# Tuning a nanobody against a DsbA-like protein from Heyndrickxia

A tyrosine sits in the middle of a β-strand on our target, a DSBA-like thioredoxin domain-containing protein from Heyndrickxia. That strand and the helices nearby form the site for a 120-residue nanobody. The structures and outcomes here are all computed predictions, untested by experiment.

Target sequence: MKIELWSDFSSADSYLAFVRLGEALEQFGHRESIQLEFRSFMKNPEKEVHIEGSHKLLHFAKQHGKQSFIAKALFEMYARQPSPGKGDLLQAAQMAGLDKGKAEQAIVTDVYLEHIKKDQAEVDLLGADFAPFMVINRKYAISGARPVDFIVRSMHEAWREETYVAAI

Starting nanobody: QLQLVETGGGLVKPGGSLRLSCVVSGFINLDYYYAWVRQAPGKELEWVSDIIWGSGTAYYADSVKGRFTISTDNAKNTLYLQMSSLKPEDTAVYYCARSRPDRRGDYDYWGQGTQVTVSS

Numbering runs sequentially along each chain, with no antibody scheme. In the starting model, nanobody CDR1 residues 27 to 32 lie along the target strand from K139 to S143, which includes that tyrosine, Y140. Each design mutates the best nanobody so far, the incumbent, and is compared with it.

## Y32→P

Is Y32→P in CDR1 an upgrade over the starting nanobody?

Result: No, it's a large predicted downgrade.

Y32 rests against target S143, whereas the proline variant has no reliable placement on the target. Proline restricts the backbone and lacks an amide hydrogen, so it may distort the loop.

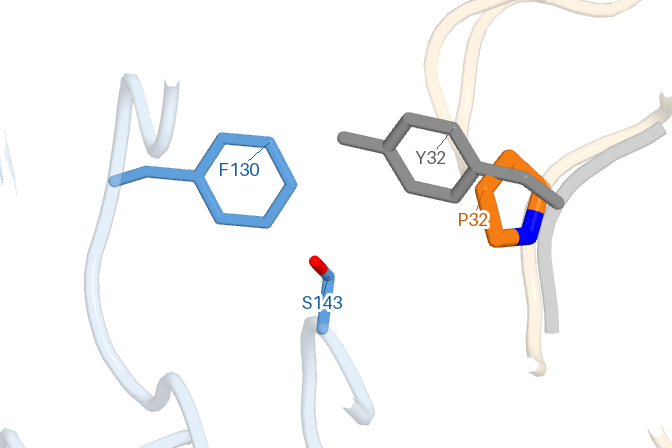
Y32→P near target F130 and S143, with the old side chain in gray, the new one in orange and target residues in blue. Here and below, any dashes link polar atoms that lie close in one sampled model; some don't hold up in repeat predictions, and the text doesn't count them.

## L30→D

Does L30→D in CDR1 leave the target bound more firmly?

Result: No, far less firmly, by prediction.

L30 nestles among target Y140, I142 and F150 while its backbone hydrogen-bonds to A141. With aspartate, no convincing complex emerges, probably because burying a charge in this greasy patch is costly.

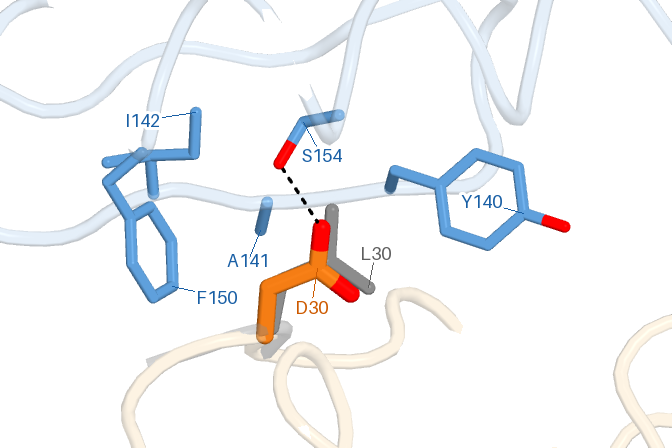
L30→D beside target Y140, I142 and F150.

## N29→L and L30→Y

Is binding enhanced by pairing N29→L with L30→Y?

Result: No, predicted binding is greatly diminished.

Leucine cannot make N29's side-chain hydrogen bond to target S143, and tyrosine may be too bulky for L30's niche. The docking becomes uncertain, and either mutation could be responsible.

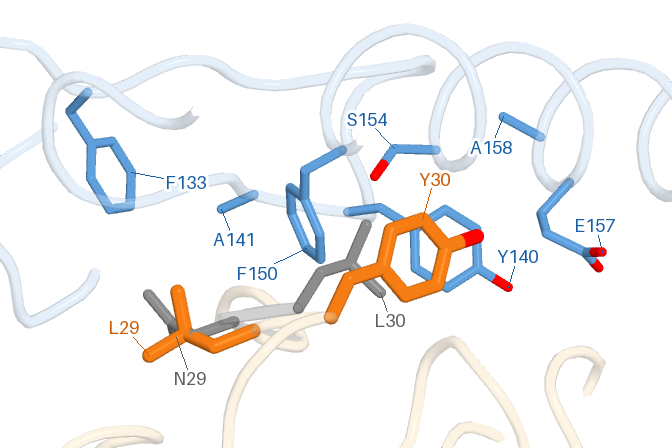
N29→L and L30→Y near target F133, Y140, A141 and F150.

## L30→N

Is L30→N an upgrade over the incumbent?

Result: No, it's a steep computed downgrade.

Asparagine is close to leucine in size and uncharged, yet the fit against target Y140, I142 and F150 gives way to an unsettled complex. Polarity alone seems enough to spoil this contact.

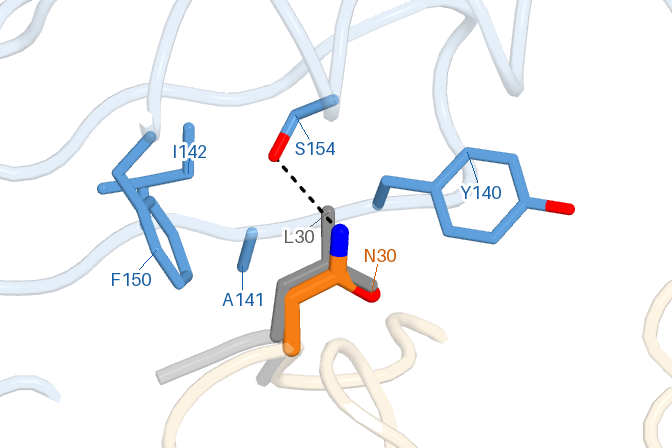
L30→N beside target Y140, I142 and F150.

## F27→Q

Does F27→Q in CDR1 give a firmer hold on the target?

Result: No, the modelled hold is much weaker.

F27 lies against target L126, F133, V135, R138, K139 and A141. Glutamine yields no dependable binding geometry, likely because its polar amide suits this largely nonpolar pocket poorly.

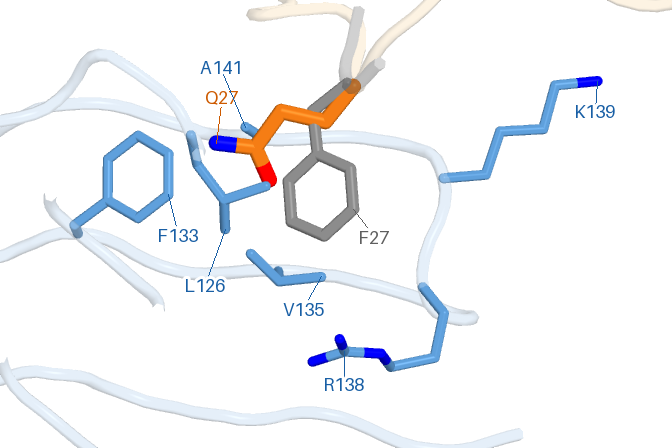
F27→Q, laid onto the earlier design's pose, among target L126, F133, V135 and A141.

## D31→N

Is binding enhanced by D31→N in CDR1?

Result: Yes, predicted binding is enhanced, and this design becomes the incumbent.

D31 forms a salt bridge with target R146, hydrogen-bonds to the S143 backbone and touches I142 and F150. Asparagine keeps the hydrogen bond and leans on R146 and F150, but loses the salt bridge and, in this model, the I142 contact. Nanobody Y32 also leaves target S143.

These losses don't explain the gain. One possibility is that a neutral amide is easier to partly bury beside F150.

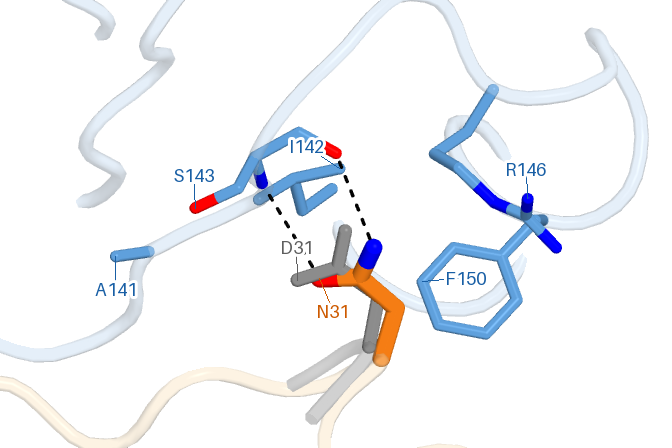
D31→N beside target I142, S143, R146 and F150.

## I28→V

Is I28→V in CDR1 an upgrade over the new incumbent?

Result: No, it's a major downgrade in the prediction.

Valine preserves isoleucine's backbone hydrogen bonds to target K139 and A141 but, one carbon smaller, no longer reaches Y140. Nanobody framework residue N77 also loses its hydrogen bond to K139. Backbone pairing apparently needs support from the side chain.

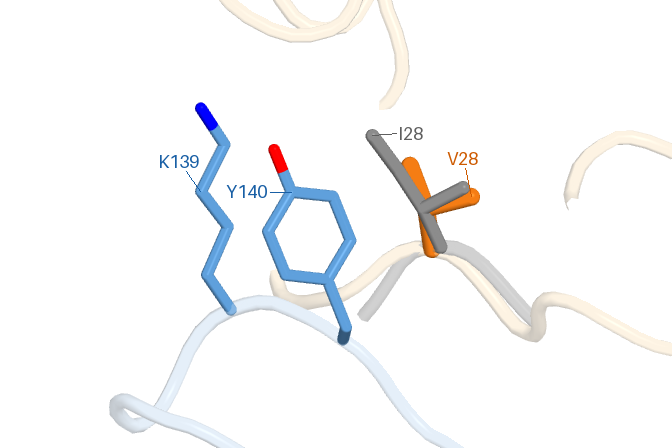
I28→V beside target K139 and Y140.

## N29→F and I52→N

Do N29→F in CDR1 and I52→N in CDR2 leave the target bound more firmly?

Result: No, about as firmly in the model, so neither is kept.

Phenylalanine trades the hydrogen bond to target S143 for packing against F133, A141 and S143. Position 52, previously without a steady contact, now grazes target F150, and nanobody Y32 returns to S143. The gains and losses may cancel.

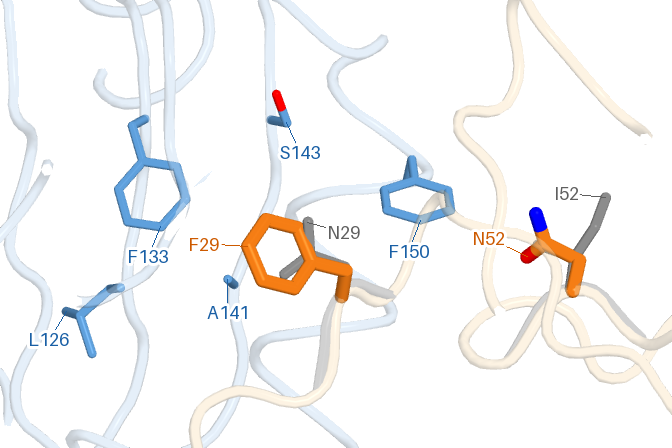
N29→F and I52→N near target F133, A141, S143 and F150.

## L30→G

Is binding enhanced by L30→G?

Result: No, computed binding is sharply diminished.

The incumbent's leucine touches target Y140, I142, F150 and S154, while the glycine variant cannot be placed with confidence. Removing the side chain probably empties the hydrophobic niche and loosens the loop.

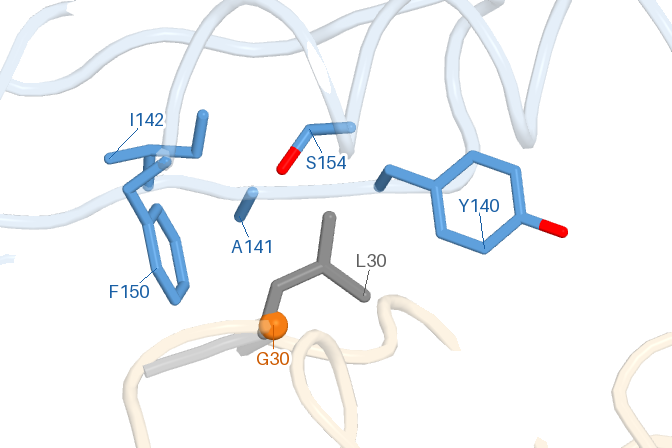
L30→G beside target Y140, I142, F150 and S154.

## F27→M

Is F27→M an upgrade over the incumbent?

Result: Yes, it's a predicted upgrade, carried forward alongside D31→N.

Methionine retains the contacts with target L126, V135, R138, K139 and A141, and exchanges F133 for Y140. Nanobody Y32 regains target S143. Unlike glutamine, methionine is nonpolar, and its flexible chain may follow the pocket better than a rigid ring.

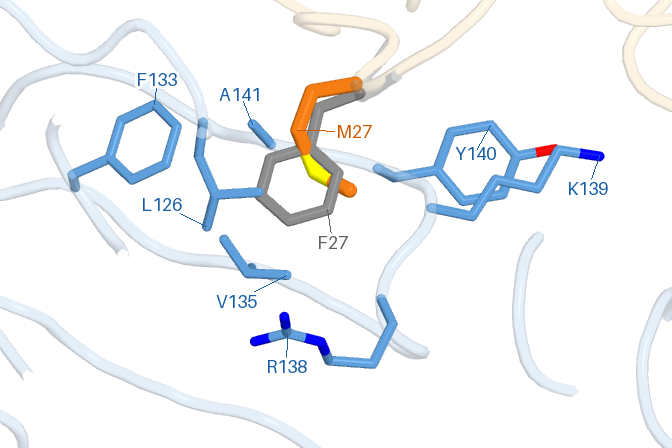
F27→M among target L126, F133, V135 and Y140.

## R100→K

Does R100→K in CDR3 tighten the hold on the target?

Result: No, the expected hold is about the same, and the incumbent stays.

Arginine rests on target F130, whereas lysine forms a salt bridge with D129. Nanobody Y32 adds a hydrogen bond to target S143. Such polar contacts compete with water, which may be why they bring no net benefit.

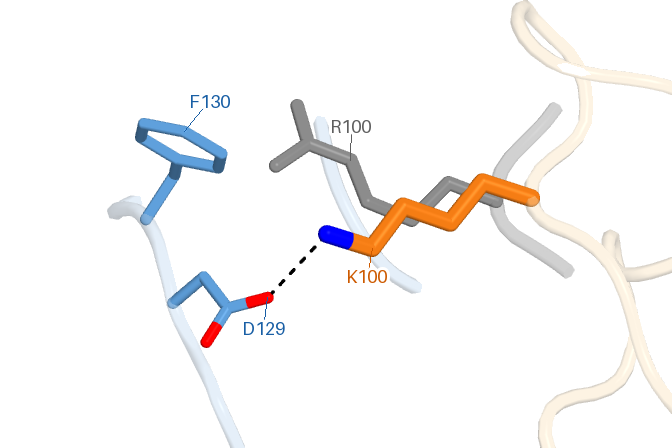
R100→K beside target D129 and F130.

## N29→A and L30→Y

Is binding enhanced by combining N29→A with L30→Y?

Result: No, it is predicted to fall a long way.

Here N29 touches target A141 and hydrogen-bonds to S143, while L30 occupies its usual niche. The variant finds no trustworthy arrangement. Crowding by tyrosine is the likelier cause, since both designs containing it fare badly and position 29 has tolerated a change, but L30→Y is never tried alone.

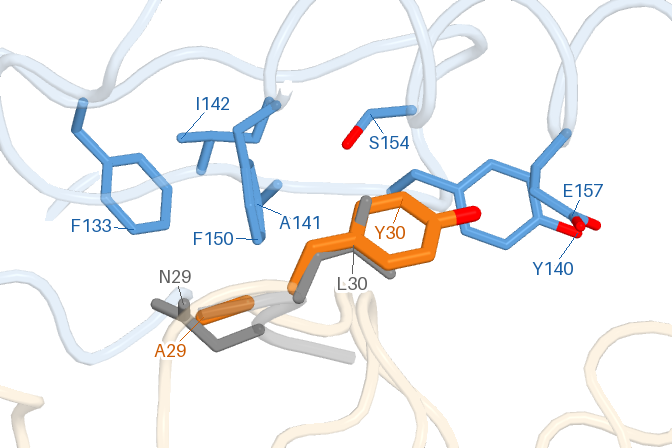
N29→A and L30→Y near target Y140, A141, I142 and F150.

## R103→T

Is R103→T in CDR3 an upgrade?

Result: No, it's a sideways move in the prediction and is not kept.

Neither arginine nor threonine makes lasting contact with the target, which probably explains the indifference.

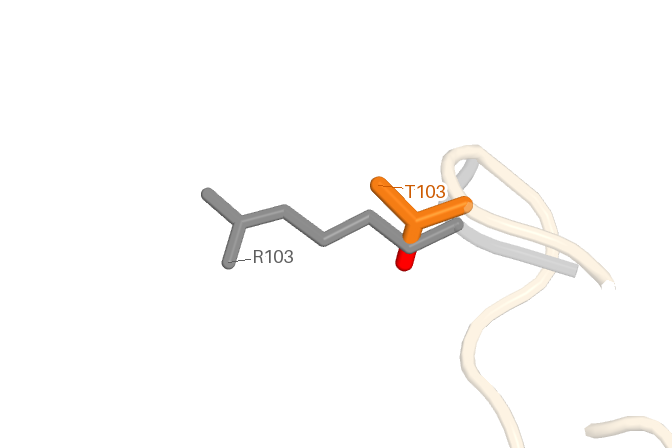
R103→T, with no target residue close enough to be drawn.

## I28→F

Does I28→F leave the target bound more firmly?

Result: No, much less firmly, according to the model.

Isoleucine sits against target Y140 while its backbone pairs with K139 and A141. With phenylalanine, the nanobody's position is unresolved. The larger ring may push the paired backbones apart, and together with the valine result this suggests a narrow size preference.

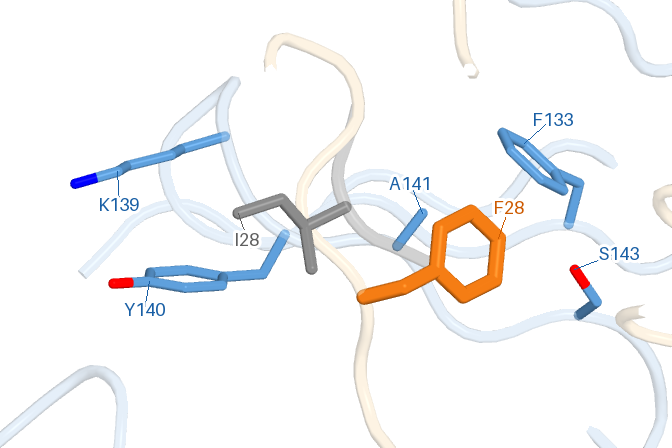
I28→F near target K139, Y140 and A141.

## N31→P

Is binding enhanced by N31→P?

Result: No, modelled binding is severely diminished.

N31 hydrogen-bonds to the backbone of target S143 and touches R146 and F150. Proline gives no credible complex, plausibly because it cannot donate a hydrogen bond and forces a different loop shape.

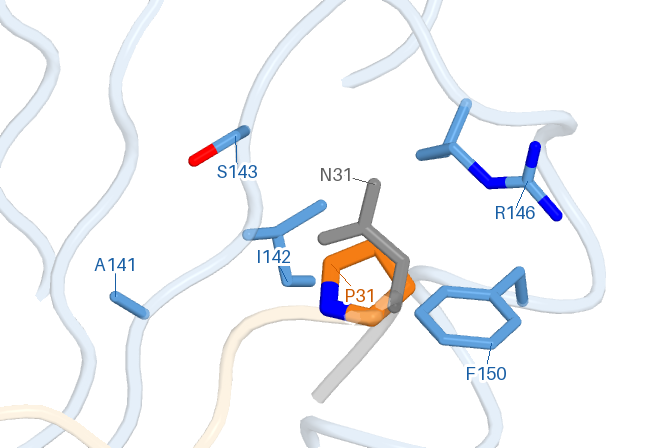
N31→P, laid onto the earlier design's pose, beside target S143, R146 and F150.

## M27→D and G54→Y

Is M27→D with G54→Y in CDR2 an upgrade?

Result: No, it's a large computed downgrade.

M27 fills the pocket lined by target L126 and V135, and G54 just brushes F150. The double mutant has no clear docking. A buried charge at 27 is a likely culprit, but tyrosine could also collide with the target, and the two effects can't be separated.

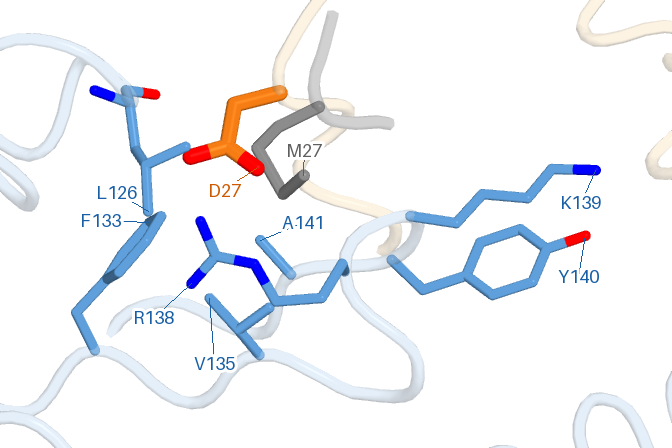
M27→D, laid onto the earlier design's pose, among target L126, V135, Y140 and A141.

## L30→D alongside M27 and N31

Does L30→D give a firmer hold now that the incumbent carries M27 and N31?

Result: No, the predicted hold is far weaker.

Leucine's packing against target Y140, I142 and F150 again gives way to an uncertain complex. The changes nearby apparently make this patch no more hospitable to charge.

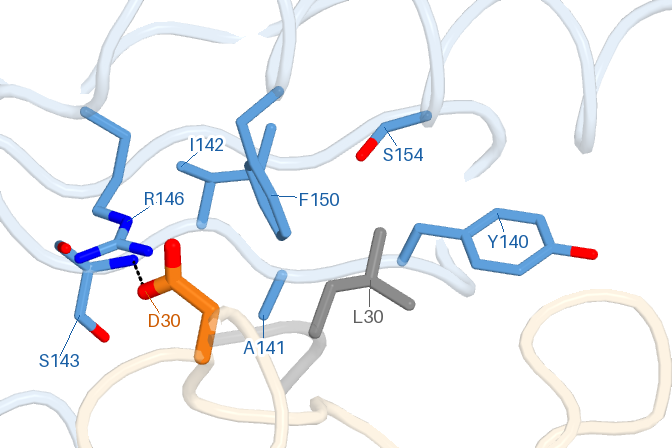
L30→D near target Y140, I142, R146 and F150.

## P101→S and D108→G

Is binding enhanced by P101→S with D108→G, both in CDR3?

Result: Yes, predicted binding is enhanced, and both mutations join the incumbent.

P101 has no steady target contact, and D108 sits near the like-charged target D129. Neither replacement contacts the target steadily, but nanobody D102 gains a salt bridge with target R146, while nanobody R100 leaves target F130. Relieved repulsion, a rearranged loop or both could account for the gain, so neither mutation gets sole credit.

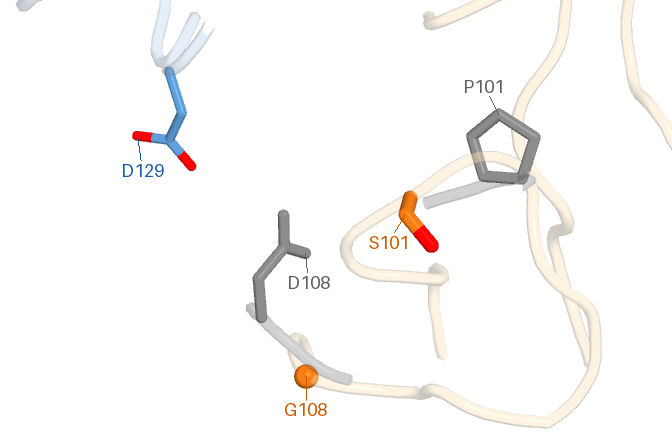
P101→S and D108→G, shown with target D129.

## The best design: F27→M, D31→N, P101→S and D108→G

With these four mutations, the nanobody is predicted to bind far better than the starting one, and its modelled interface is confident.

Final nanobody: QLQLVETGGGLVKPGGSLRLSCVVSGMINLNYYYAWVRQAPGKELEWVSDIIWGSGTAYYADSVKGRFTISTDNAKNTLYLQMSSLKPEDTAVYYCARSRSDRRGDYGYWGQGTQVTVSS

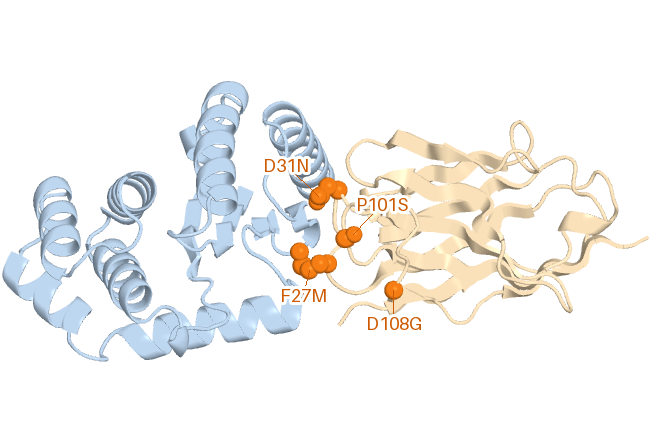
The whole final complex, with the target in pale blue, the nanobody in pale orange and side chains that differ from the start as orange spheres.

## What this target wants

The predictions favor a CDR1 that pairs its backbone with target K139 and A141, anchored by well-fitted hydrophobic side chains. Position 27 does best with methionine, ahead of phenylalanine, in the pocket by target L126 and V135. Position 28 prefers isoleucine against target Y140. Position 30 wants leucine among target Y140, I142 and F150.

Around that core, the models prefer asparagine to aspartate at 31 and keep framework N74 and N77 hydrogen-bonded to target K139. CDR3 may benefit from keeping negative charge away from target D129 while offering it to R146. Nanobody positions 29, 52, 100 and 103 look more forgiving, on limited evidence.

The predictions argue against polar or charged residues at 27 and 30, glycine and probably tyrosine at 30, a smaller or bulkier side chain at 28, and proline at 31 or 32.